The target is the proteic killer suppression protein from Cytophagales.

Target sequence: MIVSIRHSELKSLFEKGTARGLSRELKDSLLLWLSVIHAAKEPRDLSIAQVSVLEESSDSYRLTVHGVGTFSFRFVKGEIQELNYRQDQK

Starting minibinder sequence: SLGRLYRFRLIADFFRRGDDSGIPESQEKFVVAIPSLRMARGLARILRDQFQKRNPGYRVRARAELLPQ

Here is the predicted structure of the unmutated complex.
């Protein structure tokens, strides 16, 4: 469950469904993957065919979605904290 | 705002092109948290389109199911 987001545009998208400066296609993809991340109960729930999840250090994870970008977060006791996002370079 | 959220399963079925059996070769399943079935079906279409692009040898279909609360 997502409990805090560091990325301001991603936070606006998650909380209000709005994101200025993002294409419709990217916004739709981010909404999909935010919904997947928010439903996760443990890091293994994010090991799915189109994404890779990597533990970088104690409780810190990186989720890479090809064509969308990279999410970084802490996953502690069912909570996803300090969620951040970096868009892929074209 | 998303409001109250419900858990849905998104299911992507992969049918090998040229296989007329009606039986998918494989499935991918995801759990999402969103406000409605209508939105879940919208996410399923997005998922289908993403998987279709990456899997040209398959026909991809997707659906959403409400999970027990």
């Amino acid at each position: 469950m997502i409990v805090s987001i560091r990325h301001s545009e991603l936070k606006s998208l998650f909380e209000k469904g709005t994101a200025r400066g993002l294409s419709r296609e990217l916004k739709d993809s981010l909404l999909l993957w935010l919904s997947v991340i928010h439903a996760a109960k443990e890091p293994r729930d994010l090991s799915i065919a189109q994404v890779s999840v990597l533990e970088e250090s104690s409780d810190s994870y990186r989720l890479t979605v090809h064509g969308v970008g990279t999410f970084s977060f802490r996953f502690v006791k069912g909570e996803i904290q300090e969620l951040n996002y970096r868009q892929d370079q074209k | 705002s998303l409001g109250r959220l419900y858990r849905f399963r998104l299911i992507a079925d992969f049918f090998r092109r040229g296989d007329d059996s009606g039986i998918p070769e494989s499935q991918e399943k995801f759990v999402v948290a969103i406000p409605s079935l209508r939105m879940a079906r919208g996410l399923a279409r997005i998922l289908r389109d993403q998987f279709q692009k990456r899997n040209p040898g398959y026909r991809v279909r997707a659906r959403a199911e409400l999970l027990p609360q």

All structures and effects on binding here are computed predictions, not measurements.

The first mutant changes the binder's I to N at position 46 and is predicted to diminish binding. I46 sits on the binder's helix against target D28 and L32. The mutant cannot be placed reliably, but a polar amide is probably a poor partner for that leucine.

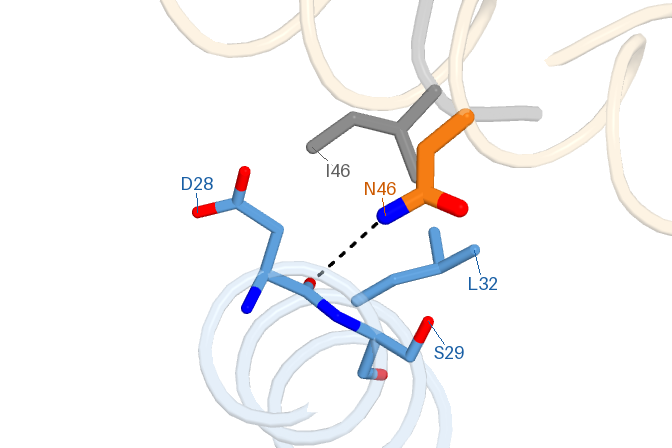
I to N at position 46 near target D28, S29 and L32, with the old side chain gray, the new one orange and target residues blue. These views use one predicted model apiece and draw its polar contacts as dashes; the description keeps to bonds found in a majority of the models.

Combining R to Y at position 7 with F to H at position 51 is predicted to be neutral. On the first strand, Y7 touches target A39 and removes a positive charge near target K41. On the helix, H51 keeps contact with target Q50 and adds a hydrogen bond to it. Other contacts appear too, but binder F30 and Q50 both lose target W33, so gains and losses may cancel. Neither mutation is kept.

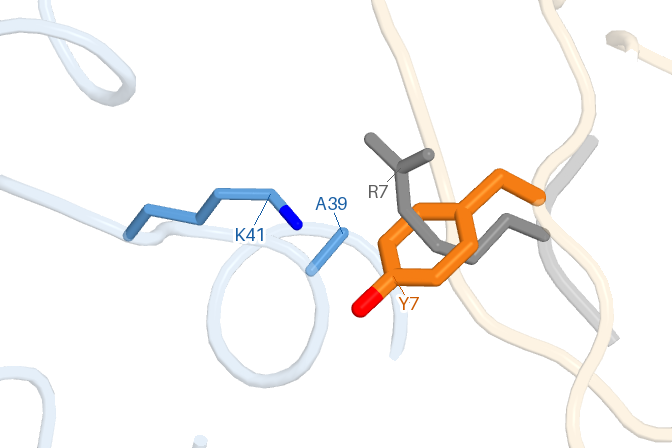
R to Y at position 7, beside target A39 and K41.

With V to I at position 31, predicted affinity stays about the same. V31, on the third strand, rests against target A39, whereas isoleucine only grazes target S35, V36 and A39. The extra carbon seems to add nothing useful, and valine stays.

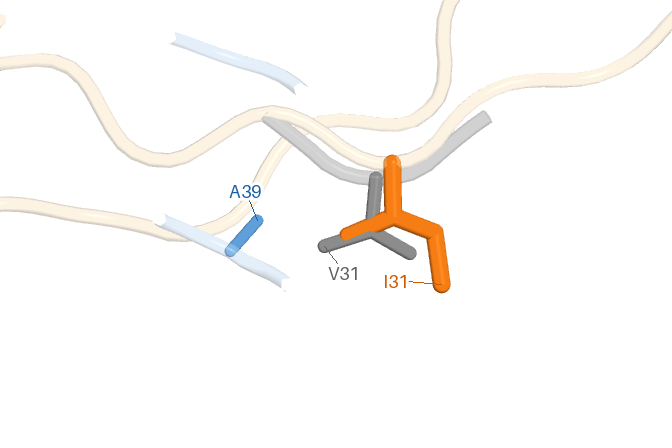
V to I at position 31, with target A39.

R to D at position 7 plus E to Y at position 28 is predicted to be strongly deleterious. Aspartate should relieve repulsion from target K41, while a bulky tyrosine might not fit where E28, on the second strand, meets target A49. With no dependable model of the complex, neither mutation can be singled out.

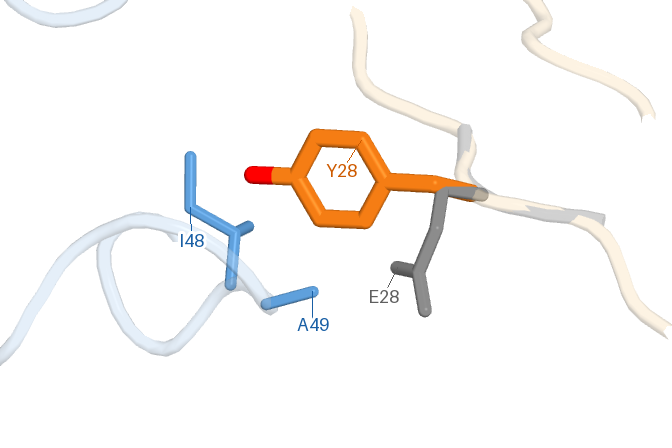
E to Y at position 28, overlaid on the earlier design's pose, near target I48 and A49.

Changing A to Q at position 33 is predicted to impair binding. This third-strand alanine lies against A39 on a target helix. The mutant's placement is uncertain, but such a close approach probably leaves little room for glutamine.

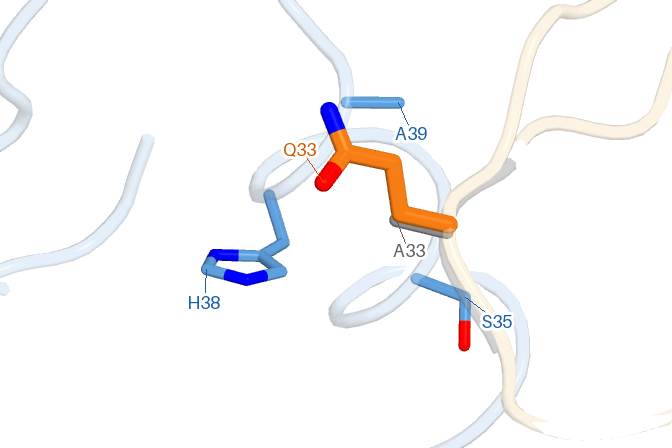
A to Q at position 33, laid onto the earlier pose, with target S35, H38 and A39.

The calculation is indifferent to S to N at position 1. Either residue at the binder's tip only brushes target E15, so there is presumably little to gain or lose. The starting sequence remains the best design so far.

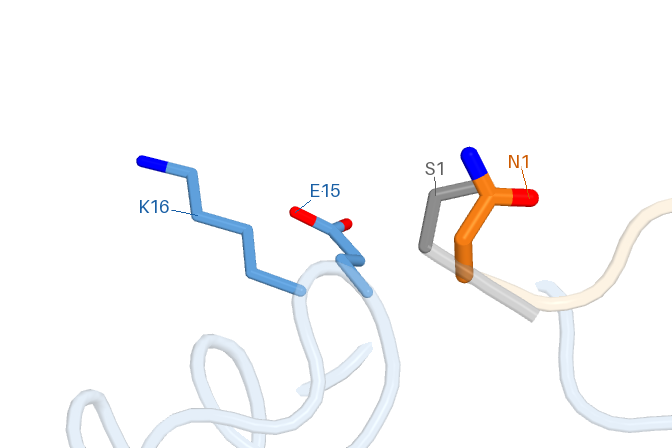
S to N at position 1, near target E15 and K16.

When I to G at position 46 accompanies L to V at position 47, predicted affinity falls sharply. Both original helix residues cover target L32, and I46 also meets target D28. No reliable complex emerges. The pair removes hydrophobic surface and may also weaken the helix, since glycine and valine both form helices less readily than the residues they replace.

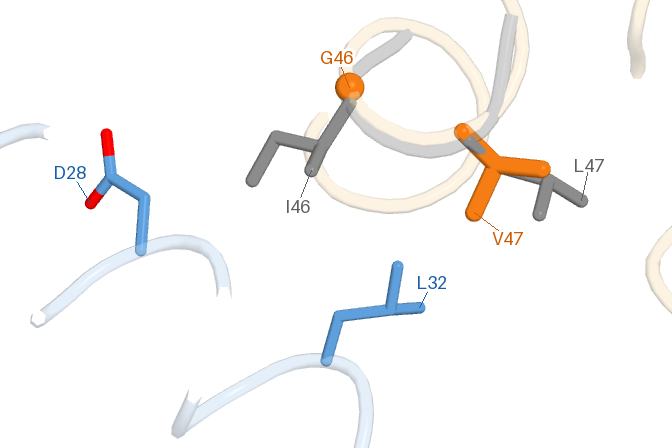
I to G at position 46 and L to V at position 47, on the earlier pose, with target D28 and L32.

R to E at position 7 together with F to S at position 30 is disfavored by the calculation. F30 reaches from a binder loop to target W33 and I48, a nonpolar patch that serine would cover poorly. That could outweigh any benefit of a negative charge near target K41, though the new contacts are uncertain.

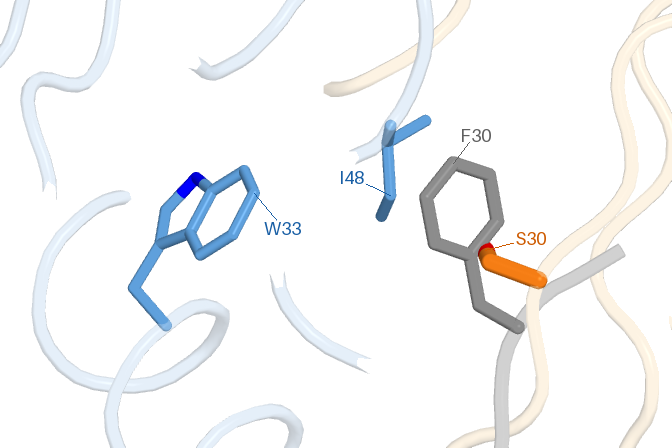
F to S at position 30, beside target W33 and I48.

L to F at position 10 is predicted to diminish binding greatly. This first-strand leucine hardly reaches target L32, and the mutant has no trustworthy placement, so the contacts do not explain the loss. The larger ring might disturb the binder's own packing.

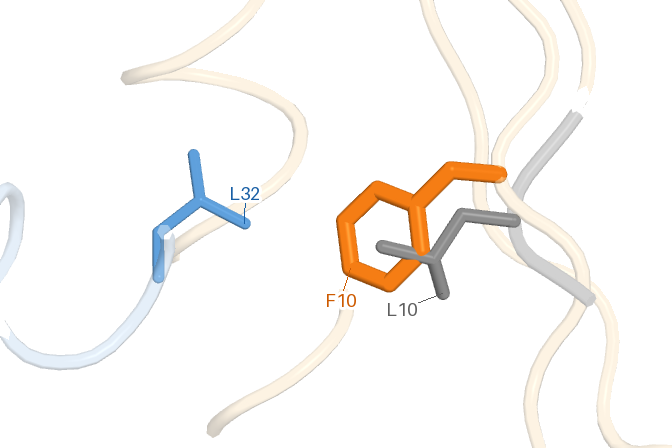
L to F at position 10, with target L32.

F to P at position 30 is predicted to boost binding greatly. Proline keeps the contact with target I48 and trades target W33 for V36. Nearby, binder E28 gains contact with target I48 and a hydrogen bond to the backbone of target A49. A compact, nonpolar ring that stiffens the loop plausibly seats this region better. This mutant becomes the best design so far.

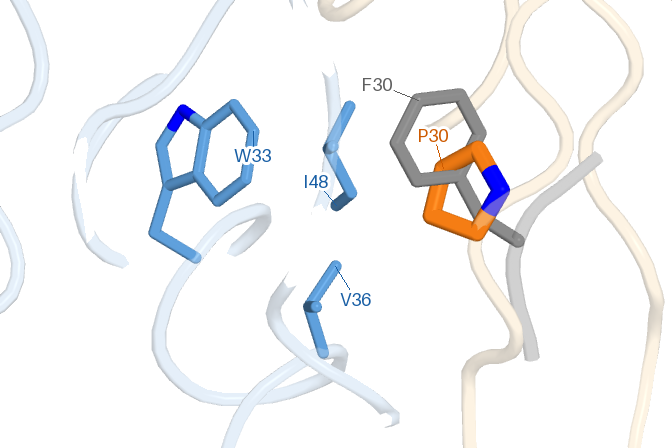
F to P at position 30, among target W33, V36 and I48.

Reverting P to F at position 30 while changing Q to V at position 50 is strongly disfavored by the calculation. Binder Q50 hydrogen-bonds to target S29 and W33, which a valine side chain cannot do. However, giving up proline could account for the drop by itself, and the mutant's geometry is unresolved.

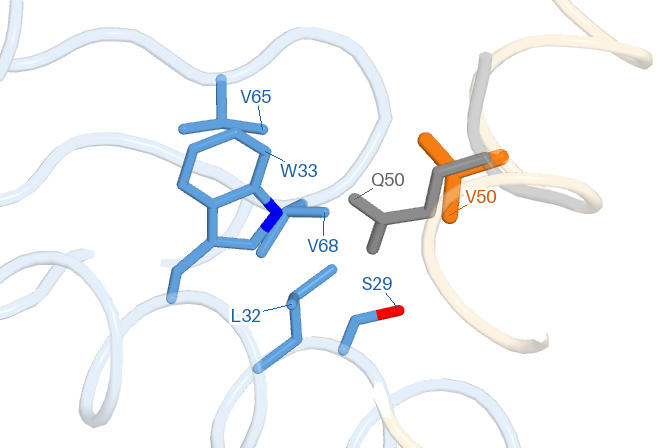
Q to V at position 50, on the earlier pose, with target S29, L32, W33, V65 and V68.

The mutant with L to W at position 47 and F to H at position 51 is predicted to impair binding severely. Binder L47 nestles against target L32 and W33, while F51 meets target Q50. Histidine was tolerated in an earlier pairing, so crowding by tryptophan is the likelier cause, although there is no credible complex to confirm it.

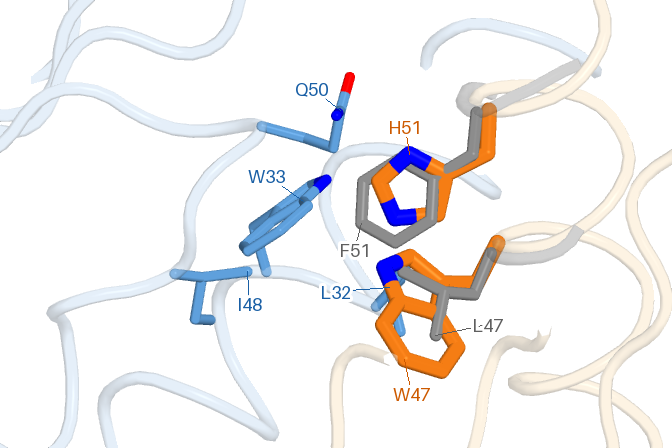
L to W at position 47 and F to H at position 51, on the earlier pose, with target L32, W33, I48 and Q50.

With E to I at position 28 and A to L at position 33, predicted affinity falls steeply. Isoleucine cannot reproduce the glutamate's hydrogen bond to the backbone of target A49, and leucine adds bulk against target A39, where glutamine also fared poorly. Either could contribute, as the binding mode is left undetermined.

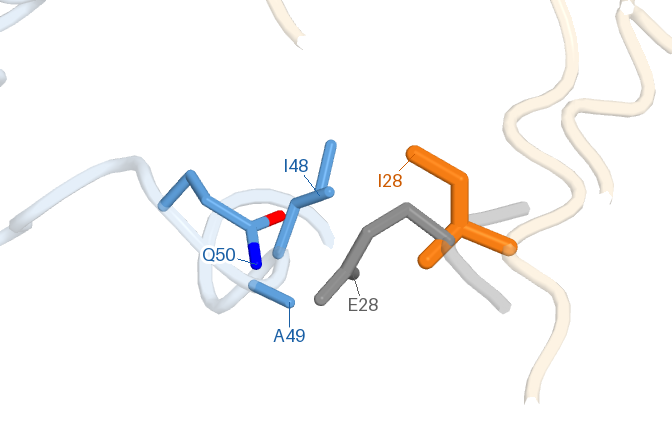
E to I at position 28, near target I48, A49 and Q50.

Pairing L to I at position 10 with V to M at position 32 is predicted to be highly deleterious. Binder L10 only skims target L32, but V32 on the third strand presses against target S35 and V36. The mutant cannot be positioned with confidence. Methionine may be too long for that spot, or isoleucine may upset the binder's fold.

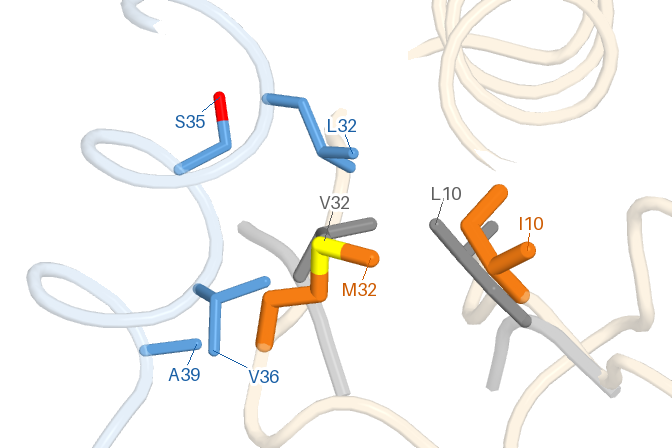
V to M at position 32 and L to I at position 10, on the earlier pose, with target L32, S35, V36 and A39.

R to E at position 7 with L to K at position 47 is predicted to diminish binding drastically. Although close to target K41, R7 now hydrogen-bonds to the backbone of target A39, so replacing it may have a cost. Lysine would also bring a charge against nonpolar target L32 and W33. Both explanations are tentative without a reliable structure.

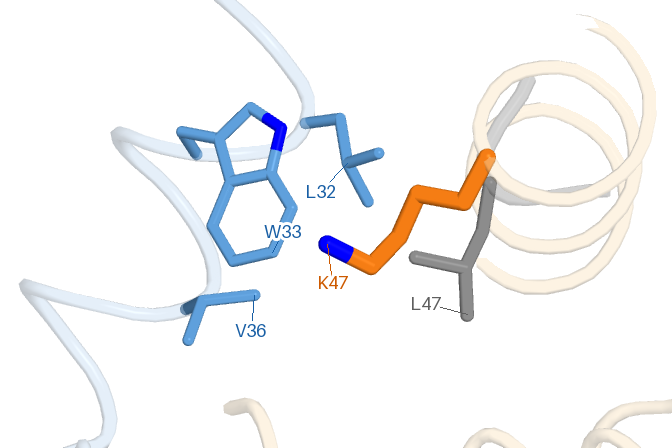
L to K at position 47, on the earlier pose, with target L32, W33 and V36.

With E to S at position 28 and I to T at position 46, predicted affinity rises. Serine loses target I48 but still touches target A49 and hydrogen-bonds to its backbone. Threonine retains the contacts with target D28 and L32, perhaps because, unlike asparagine or glycine, it shares isoleucine's branching and offers a methyl group. The contacts do not show where the gain comes from. Both mutations join P30 in the best design so far.

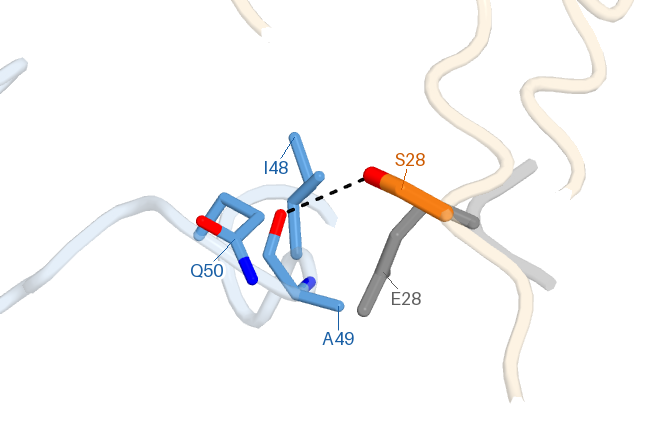
E to S at position 28, beside target I48, A49 and Q50.

I to E at position 34 plus F to Y at position 51 is predicted to impair binding heavily. On the third strand, I34 scarcely meets target S35, whereas E34 forms a backbone-to-backbone hydrogen bond with it and contacts target H38 and A39. Binder V31 and A33 gain contacts too. Yet Y51 keeps target Q50 while losing W33, binder F14 leaves target Q50, and binder S28 lets go of target A49. The binder may be shifting toward one side of the site at the other's expense, and both mutations are dropped.

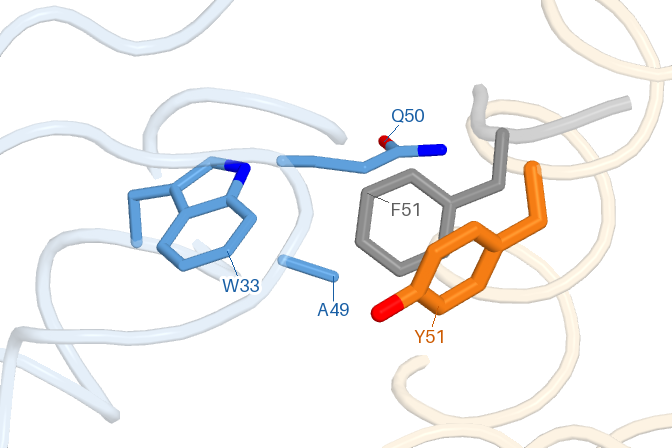
F to Y at position 51, with target W33, A49 and Q50.

The best design overall carries E to S at position 28, F to P at position 30 and I to T at position 46, and is predicted to bind far better than the start.

Final sequence: SLGRLYRFRLIADFFRRGDDSGIPESQSKPVVAIPSLRMARGLARTLRDQFQKRNPGYRVRARAELLPQ

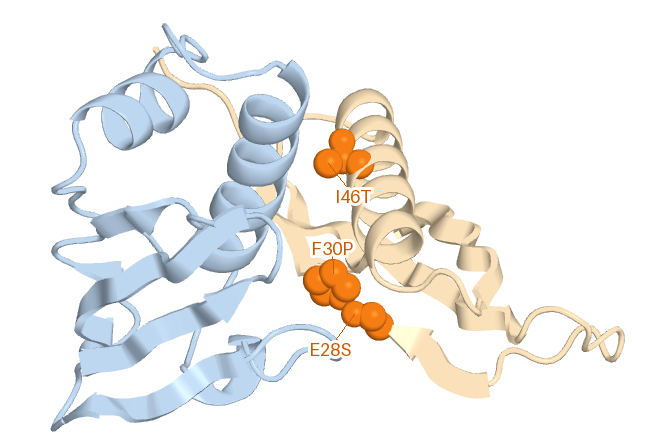
The final complex, with the target pale blue, the binder pale orange and side chains that differ from the start as orange spheres.

For this target, the predictions favor covering its nonpolar L32, W33, V36 and I48 with closely fitting side chains. The clearest preference is proline at binder position 30. Nearby, they favor compact V32 and A33 against the target helix, and a residue at 28 that can hydrogen-bond to the backbone of target A49.

On the binder's helix, the favored arrangement surrounds target L32 with L43, L47 and a branched residue at 46, with threonine supported only alongside S28. Binder F51 lies against target W33 and Q50, binder Q50 hydrogen-bonds to target S29 and W33, and binder K53 forms a salt bridge with target E25, though none of these three is tested alone.

The predictions argue against phenylalanine at 10, glutamine at 33 and asparagine at 46. Paired mutants also caution, less directly, against a longer side chain at 32, large or nonpolar replacements at 28, and a smaller, bulkier or charged residue at 47.